A minibinder against PqqD

The binder covered a sheet of strands on the target, together with neighbouring loops and a patch of helical surface. The target was coenzyme PQQ synthesis protein D (PqqD) from Hyphomicrobiales. All structures and binding effects described here were computed, not measured.

Target sequence: MSKITSDTLFEHTPWVVVRPQKDNYLFYNSRTDELHLIPATGHAAYTLCDGLRTIDDITSELSDVIIVEPDVLQQRVTEFLAALETRGLLARADRHD

Starting binder: MSDFYEKMMEKASELHLIALEELGEQMSPEERERRIRRHRRRMERARRGGDEEARRRYGPLEL

In silico complex, binder last:
């Protein structure tokens, strides 16, 4: 239902607890009672979701550490954030200006 | 079961407990007990099923 566009903004949901575990992070969604294991690169993307950064902004910041074709990285970021939204770890932020 | 998943499952159980304590007053005692039992069953199932089951439930979501 939720089409992601260049104007889509994501922010953290308030019911998620995050703790590091070795080279990964464990996410607990207290709303769904589900745990997710997310590697450091995905956690970096999650951290950048501040309700103000667009997909392009997040992709640009990650391109400093993930060296792939720009369109490939953008698609991977888009799909990953959608997966986090589906799991309730992210929500859409205010899309008005 | 591999050391990776065993240690990950230990940390997951610790986090689950911490999170339930933080939400204690926001959650009914019945729901809290239900989640504790559900988590216990998930852990038992993962241990019984080995790495394949642990990966299915707790495998990483990768960017």
């Amino acid at each position: 239902m939720s089409k992601i566009t260049s104007d889509t903004l994501f922010e953290h949901t308030p019911w998620v607890v995050v703790r590091p575990q070795k080279d990964n992070y464990l996410f607990y969604n207290s709303r769904t009672d589900e745990l997710h294991l997310i590697p450091a690169t995905g956690h970096a993307a999650y951290t950048l979701c501040d309700g103000l950064r667009t997909i392009d902004d997040i992709t640009s910041e990650l391109s400093d550490v993930i060296i792939v074709e720009p369109d490939v990285l953008q698609q991977r970021v888009t799909e990953f954030l959608a997966a986090l939204e589906t799991r309730g770890l992210l929500a859409r932020a205010d899309r008005h200006d | 079961m591999s050391d990776f998943y065993e240690k990950m499952m230990e940390k997951a159980s610790e986090l689950h407990l911490i999170a339930l304590e933080e939400l204690g007053e926001q959650m009914s005692p019945e729901e809290r007990e239900r989640r504790i039992r559900r988590h216990r069953r998930r852990m038992e199932r993962a241990r019984r099923g080995g790495d394949e089951e642990a990966r299915r439930r707790y495998g990483p979501l990768e960017l």

Each trial made replacements in the working design, the best binder so far, and was compared with it.

Trial 1. With R42→Y and L63→M, the binder was predicted to bind worse. Its R42 had formed a salt bridge and a hydrogen bond with target D33, whereas tyrosine found no lasting partner. In the binder's tail, methionine still lay against target T41, V77 and F80 but lost I66 and the hydrogen bond to R76. Either loss could have mattered, and neither replacement was kept.

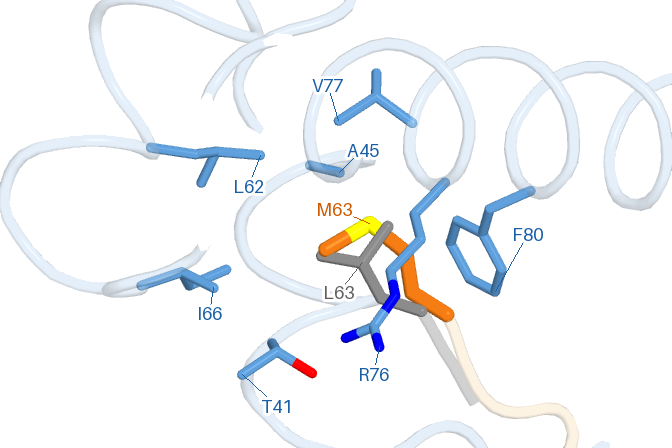
L63→M beside target T41, I66, R76, V77 and F80, with the old side chain gray, the new one orange and target residues blue. Dashes in these pictures mark polar contacts in a single prediction; the text counts only contacts that most of the models share.

Trial 2. G24→A, L61→I and L63→F together were expected to help. Isoleucine kept leucine's contacts and also reached target F80 and L84, while phenylalanine added target G42. Position 24 stayed off the interface. Fuller packing against the target's largely nonpolar helical patch was a plausible cause, though the binder also shifted and no replacement was isolated. This became the working design.

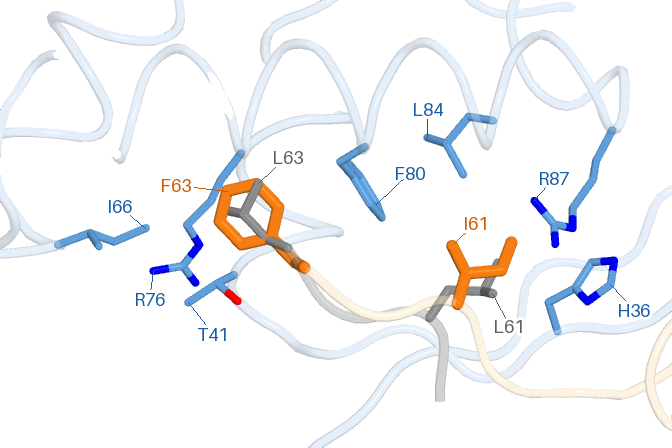
L63→F and L61→I with target H36, T41, I66, F80, L84 and R87.

Trial 3. R42→H, R56→Y and R57→S gave what was expected to be a much weaker binder. The three arginines had formed salt bridges with target D33 and E34, which their replacements did not reproduce. Removing so much positive charge opposite an acidic pair probably contributed. The arginines stayed.

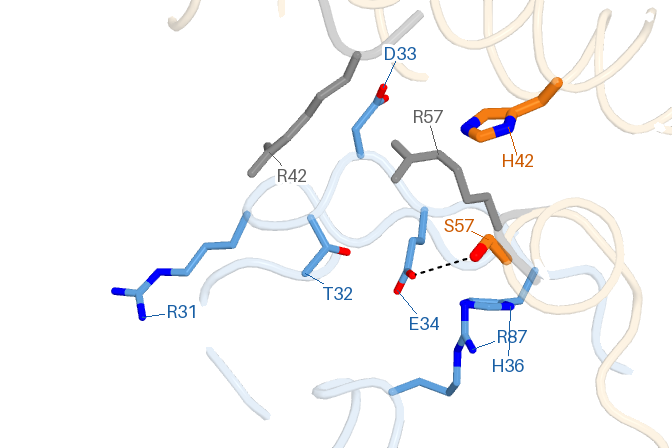
R57→S and R42→H near target R31, T32, D33 and E34.

Trial 4. A12→L with R57→Q was expected to hurt. Leucine traded alanine's contact with target Y28 for L26. Glutamine held none of arginine's interactions, including the salt bridge to target E34 and the backbone pairing with L35, which seemed the likelier cost. Both were discarded.

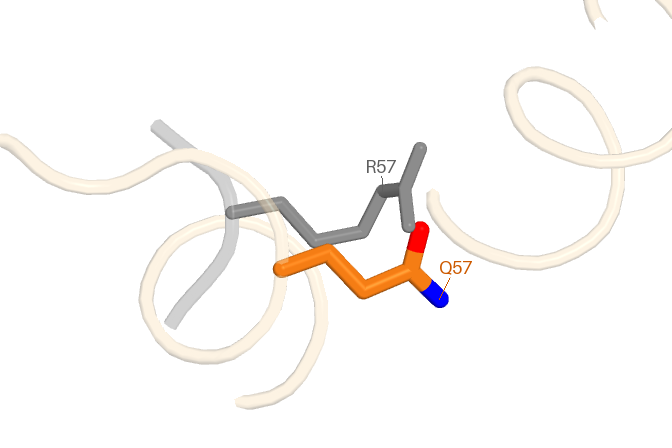
R57→Q, with the old binder laid onto the new pose and no target residue near enough to draw.

Trial 5. The binder carrying M8→N, R57→N and P60→F was predicted to bind far worse and was dropped. Methionine had covered target L26, L35 and H36, but the shorter, polar asparagine met only L37. N57 merely grazed target L35. Phenylalanine's added contact with target P39 apparently could not compensate.

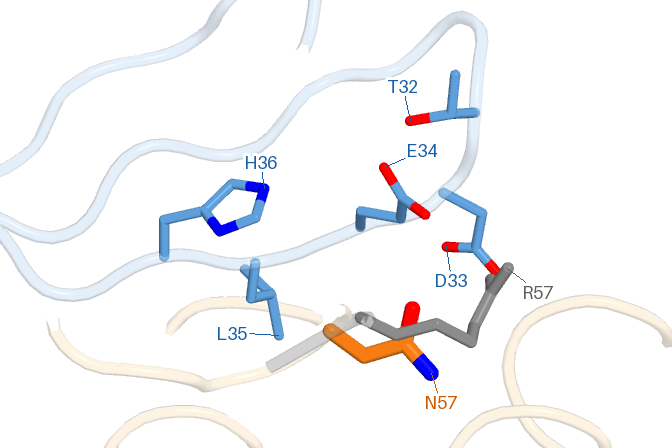
R57→N alongside target T32, D33, E34, L35 and H36.

Trial 6. L15→Y, R57→N and P60→E were expected to hurt badly. Tyrosine hydrogen-bonded to the target backbone at V17, R19 and L26 but gave up leucine's packing on Y28, and glutamate bonded to target N24. N57 again lost arginine's hold, possibly outweighing these gains. The working design was unchanged.

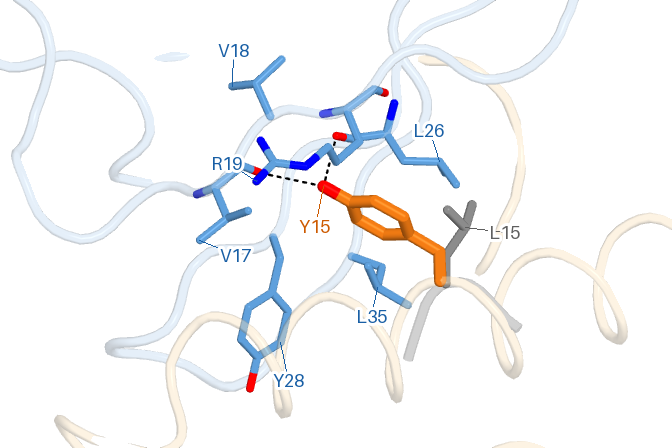
L15→Y among target V17, R19, L26, Y28 and L35, with the old binder laid onto the new pose.

Trial 7. After P60→T alone, the design was expected to be a stronger binder. Proline had rested on target L37, while threonine only brushed H36 and L37. However, neighbouring binder G59 gained backbone hydrogen bonds to target L35 and L37, suggesting that removing proline's ring let the binder's strand pair with the target's. The gain came although binder R56 and R57 lost their salt bridges to target E34. T60 was carried forward.

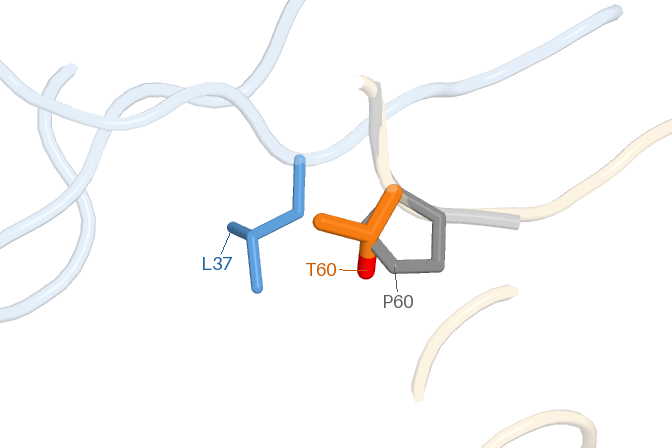
P60→T next to target L37.

Trial 8. M8→I was predicted to make the design bind far worse. Methionine had spread across target L26, L35, H36 and L37, whereas isoleucine scarcely reached L26 and L35. Being nonpolar was evidently insufficient, and this site on the first helix seemed to need a long, flexible side chain. M8 remained.

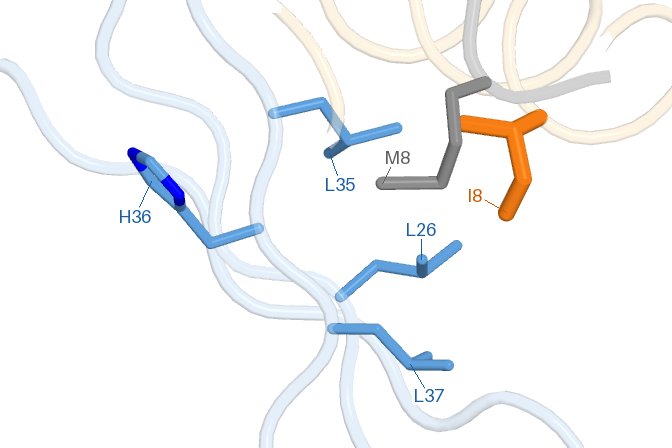
M8→I facing target L26, L35, H36 and L37.

Trial 9. Combining I18→V and I61→G produced a design expected to be a much weaker binder. Position 18 hardly met the target in either form. Glycine, however, lost isoleucine's packing on target H36, I38, F80 and R87 and its backbone bond to L37, and the binder shifted. The emptied site was the probable cause, and the pair was rejected.

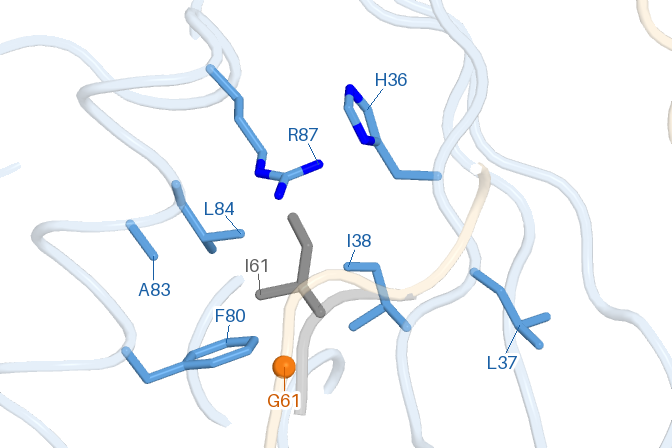
I61→G with target H36, L37, I38, F80 and R87.

Trial 10. R35→H, Y58→M and G59→I were expected to hurt considerably. Histidine removed a positive charge near target R31, and isoleucine kept the strand pairing while adding contacts with target E34, H36 and R87. Against that, methionine lost most of tyrosine's packing on target L35, which binder A12 and L15 also left. Poorer coverage of that leucine may have been responsible. None was retained.

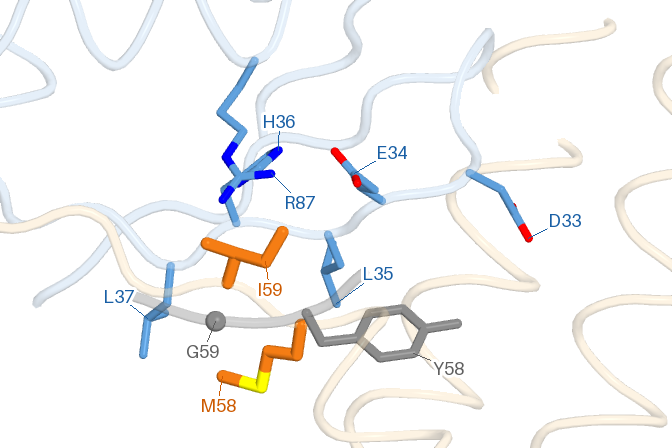
G59→I and Y58→M along target E34, L35, H36, L37 and R87.

Trial 11. With A19→T, G59→P and T60→A, the design was predicted to bind much worse and was set aside. Threonine added target V17, and position 60 remained marginal. Proline, which has no backbone NH, bonded to target H36 but lost glycine's pairing with L35 and L37, plausibly the main damage.

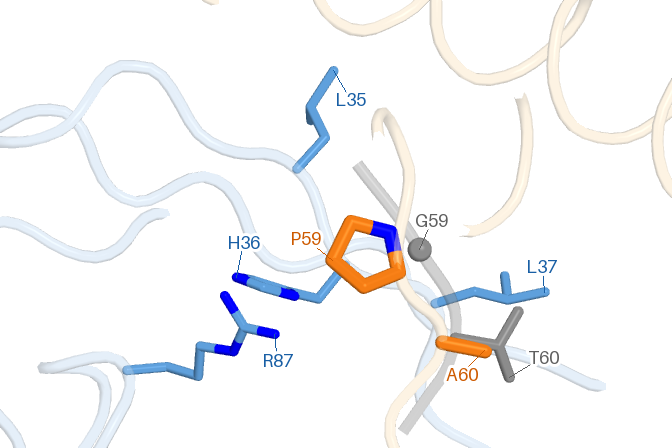
G59→P and T60→A opposite target L35, H36, L37 and R87.

Trial 12. K11→F plus G59→Y was expected to help. Phenylalanine extended lysine's contact with target L26 to Q21. Tyrosine preserved the strand pairing, lay against target H36 and hydrogen-bonded to R87. Both rings appeared to cover additional surface, though their effects could not be separated. Both entered the working design.

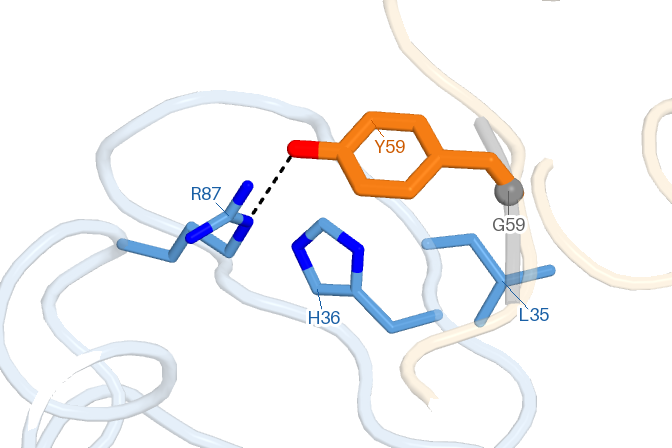
G59→Y beside target L35, H36 and R87.

Trial 13. M8→G was expected to yield a far weaker binder. Methionine's contacts with target L35, H36 and L37 vanished, and binder A12 and L15 lost packing too. As with asparagine and isoleucine, reduced reach fitted the result, and glycine may also have loosened the helix. Methionine was kept.

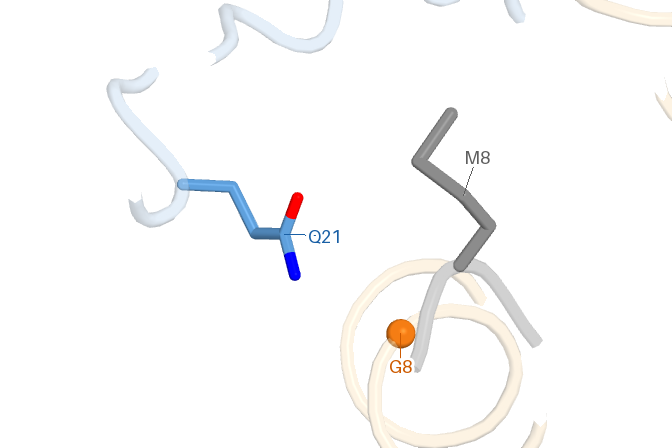
M8→G near target Q21, with the old binder laid onto the new pose.

Trial 14. The pair H16→G and L23→Q was predicted to bind far worse. Histidine had packed against target Y28 and leucine against W15, while their replacements made only glancing contacts. Uncovering these two aromatic residues was a likely cost, and neither replacement was adopted.

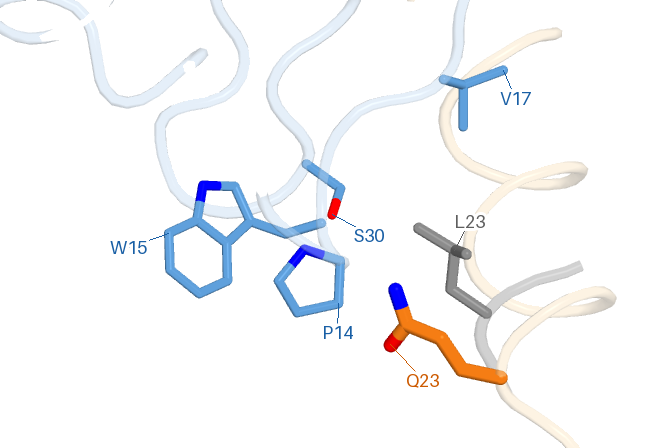
L23→Q with target P14, W15, V17 and S30.

Trial 15. R57→E and F63→L were expected to hurt severely and were not kept. Glutamate brought a negative charge to a position that had touched target E34, and lost the backbone bond to L35. Leucine retained most of phenylalanine's contacts except target I66. The charge reversal and the smaller tail residue could both have contributed.

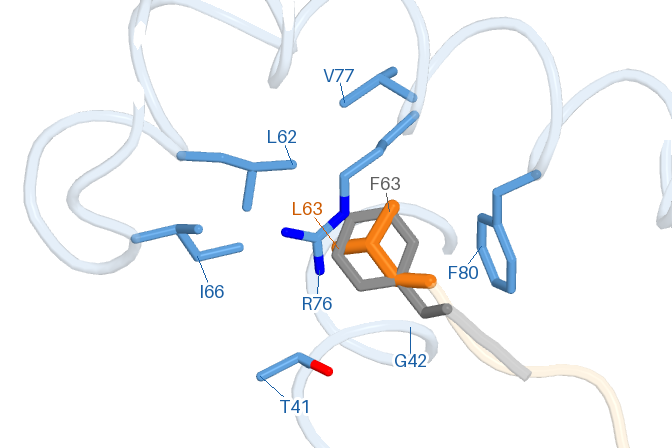
F63→L among target T41, G42, I66, R76, V77 and F80.

Trial 16. I61→Y alone was predicted to make the design bind much worse. Tyrosine still touched target H36, I38, F80 and L84, and added a hydrogen bond to H36 while losing R87. The contacts did not explain so large a drop, though a bulky ring with a hydroxyl may have fitted poorly. Isoleucine stayed.

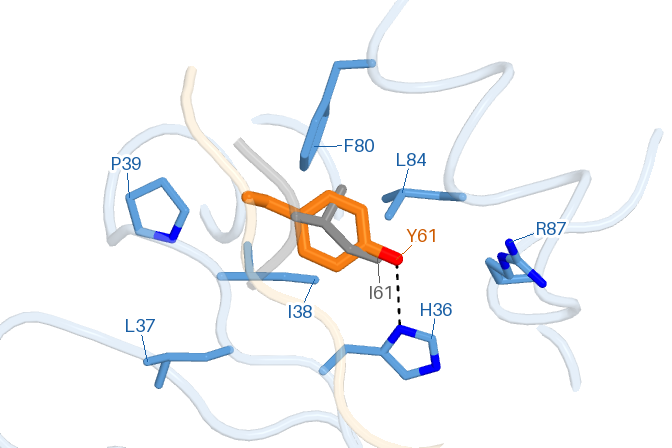
I61→Y with target H36, I38, F80, L84 and R87.

Trial 17. H39→R was expected to give a much weaker binder. Arginine exchanged histidine's hydrogen bond to target D33 for a salt bridge, but neighbouring binder R38 lost its contacts with target S30, R31 and T32. Another positive charge may have disturbed this arginine-rich helix. H39 was retained.

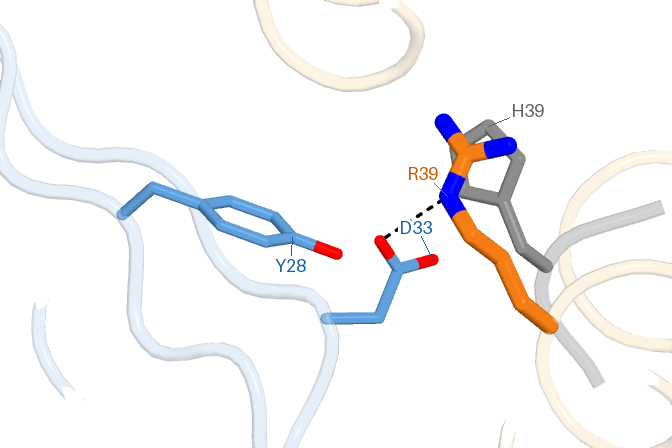
H39→R beside target Y28 and D33.

The best design came from trial 12. It carried K11→F, G24→A, G59→Y, P60→T, L61→I and L63→F, and was predicted to bind far better than the starting binder, with a confidently modelled interface.

Final binder: MSDFYEKMMEFASELHLIALEELAEQMSPEERERRIRRHRRRMERARRGGDEEARRRYYTIEF

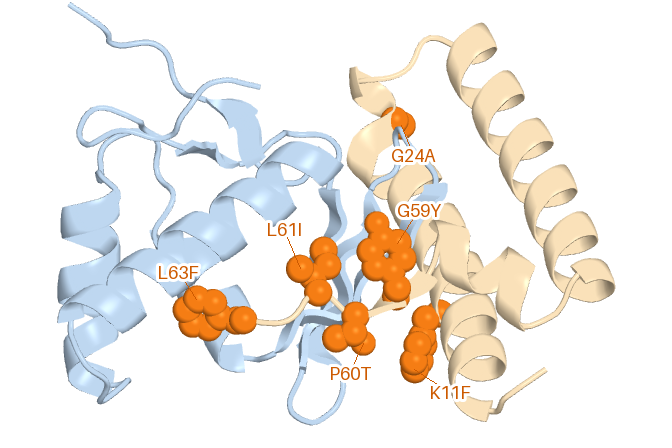
The final complex, with the target pale blue, the binder pale orange and side chains that differ from the start as orange spheres.

Overall, the predictions favored a binder strand paired with the target backbone at L35 and L37, with tyrosine at 59 and no proline at 59 or 60. They favored a mid-sized aliphatic residue at binder 61, where glycine and tyrosine fared badly, and the best design placed phenylalanine at 63 against target I66, V77 and F80.

On the first helix, the predictions favored long, flexible M8 over shorter or branched residues, with F11, L15, H16 and L23 covering target L26, Y28 and W15. Opposite target D33 and E34, they favored keeping binder H39, R42 and R57, although the arginines were only ever replaced alongside other changes. They disfavored giving up nonpolar packing or strand pairing, and a new hydrogen bond or salt bridge did not by itself signal stronger predicted binding.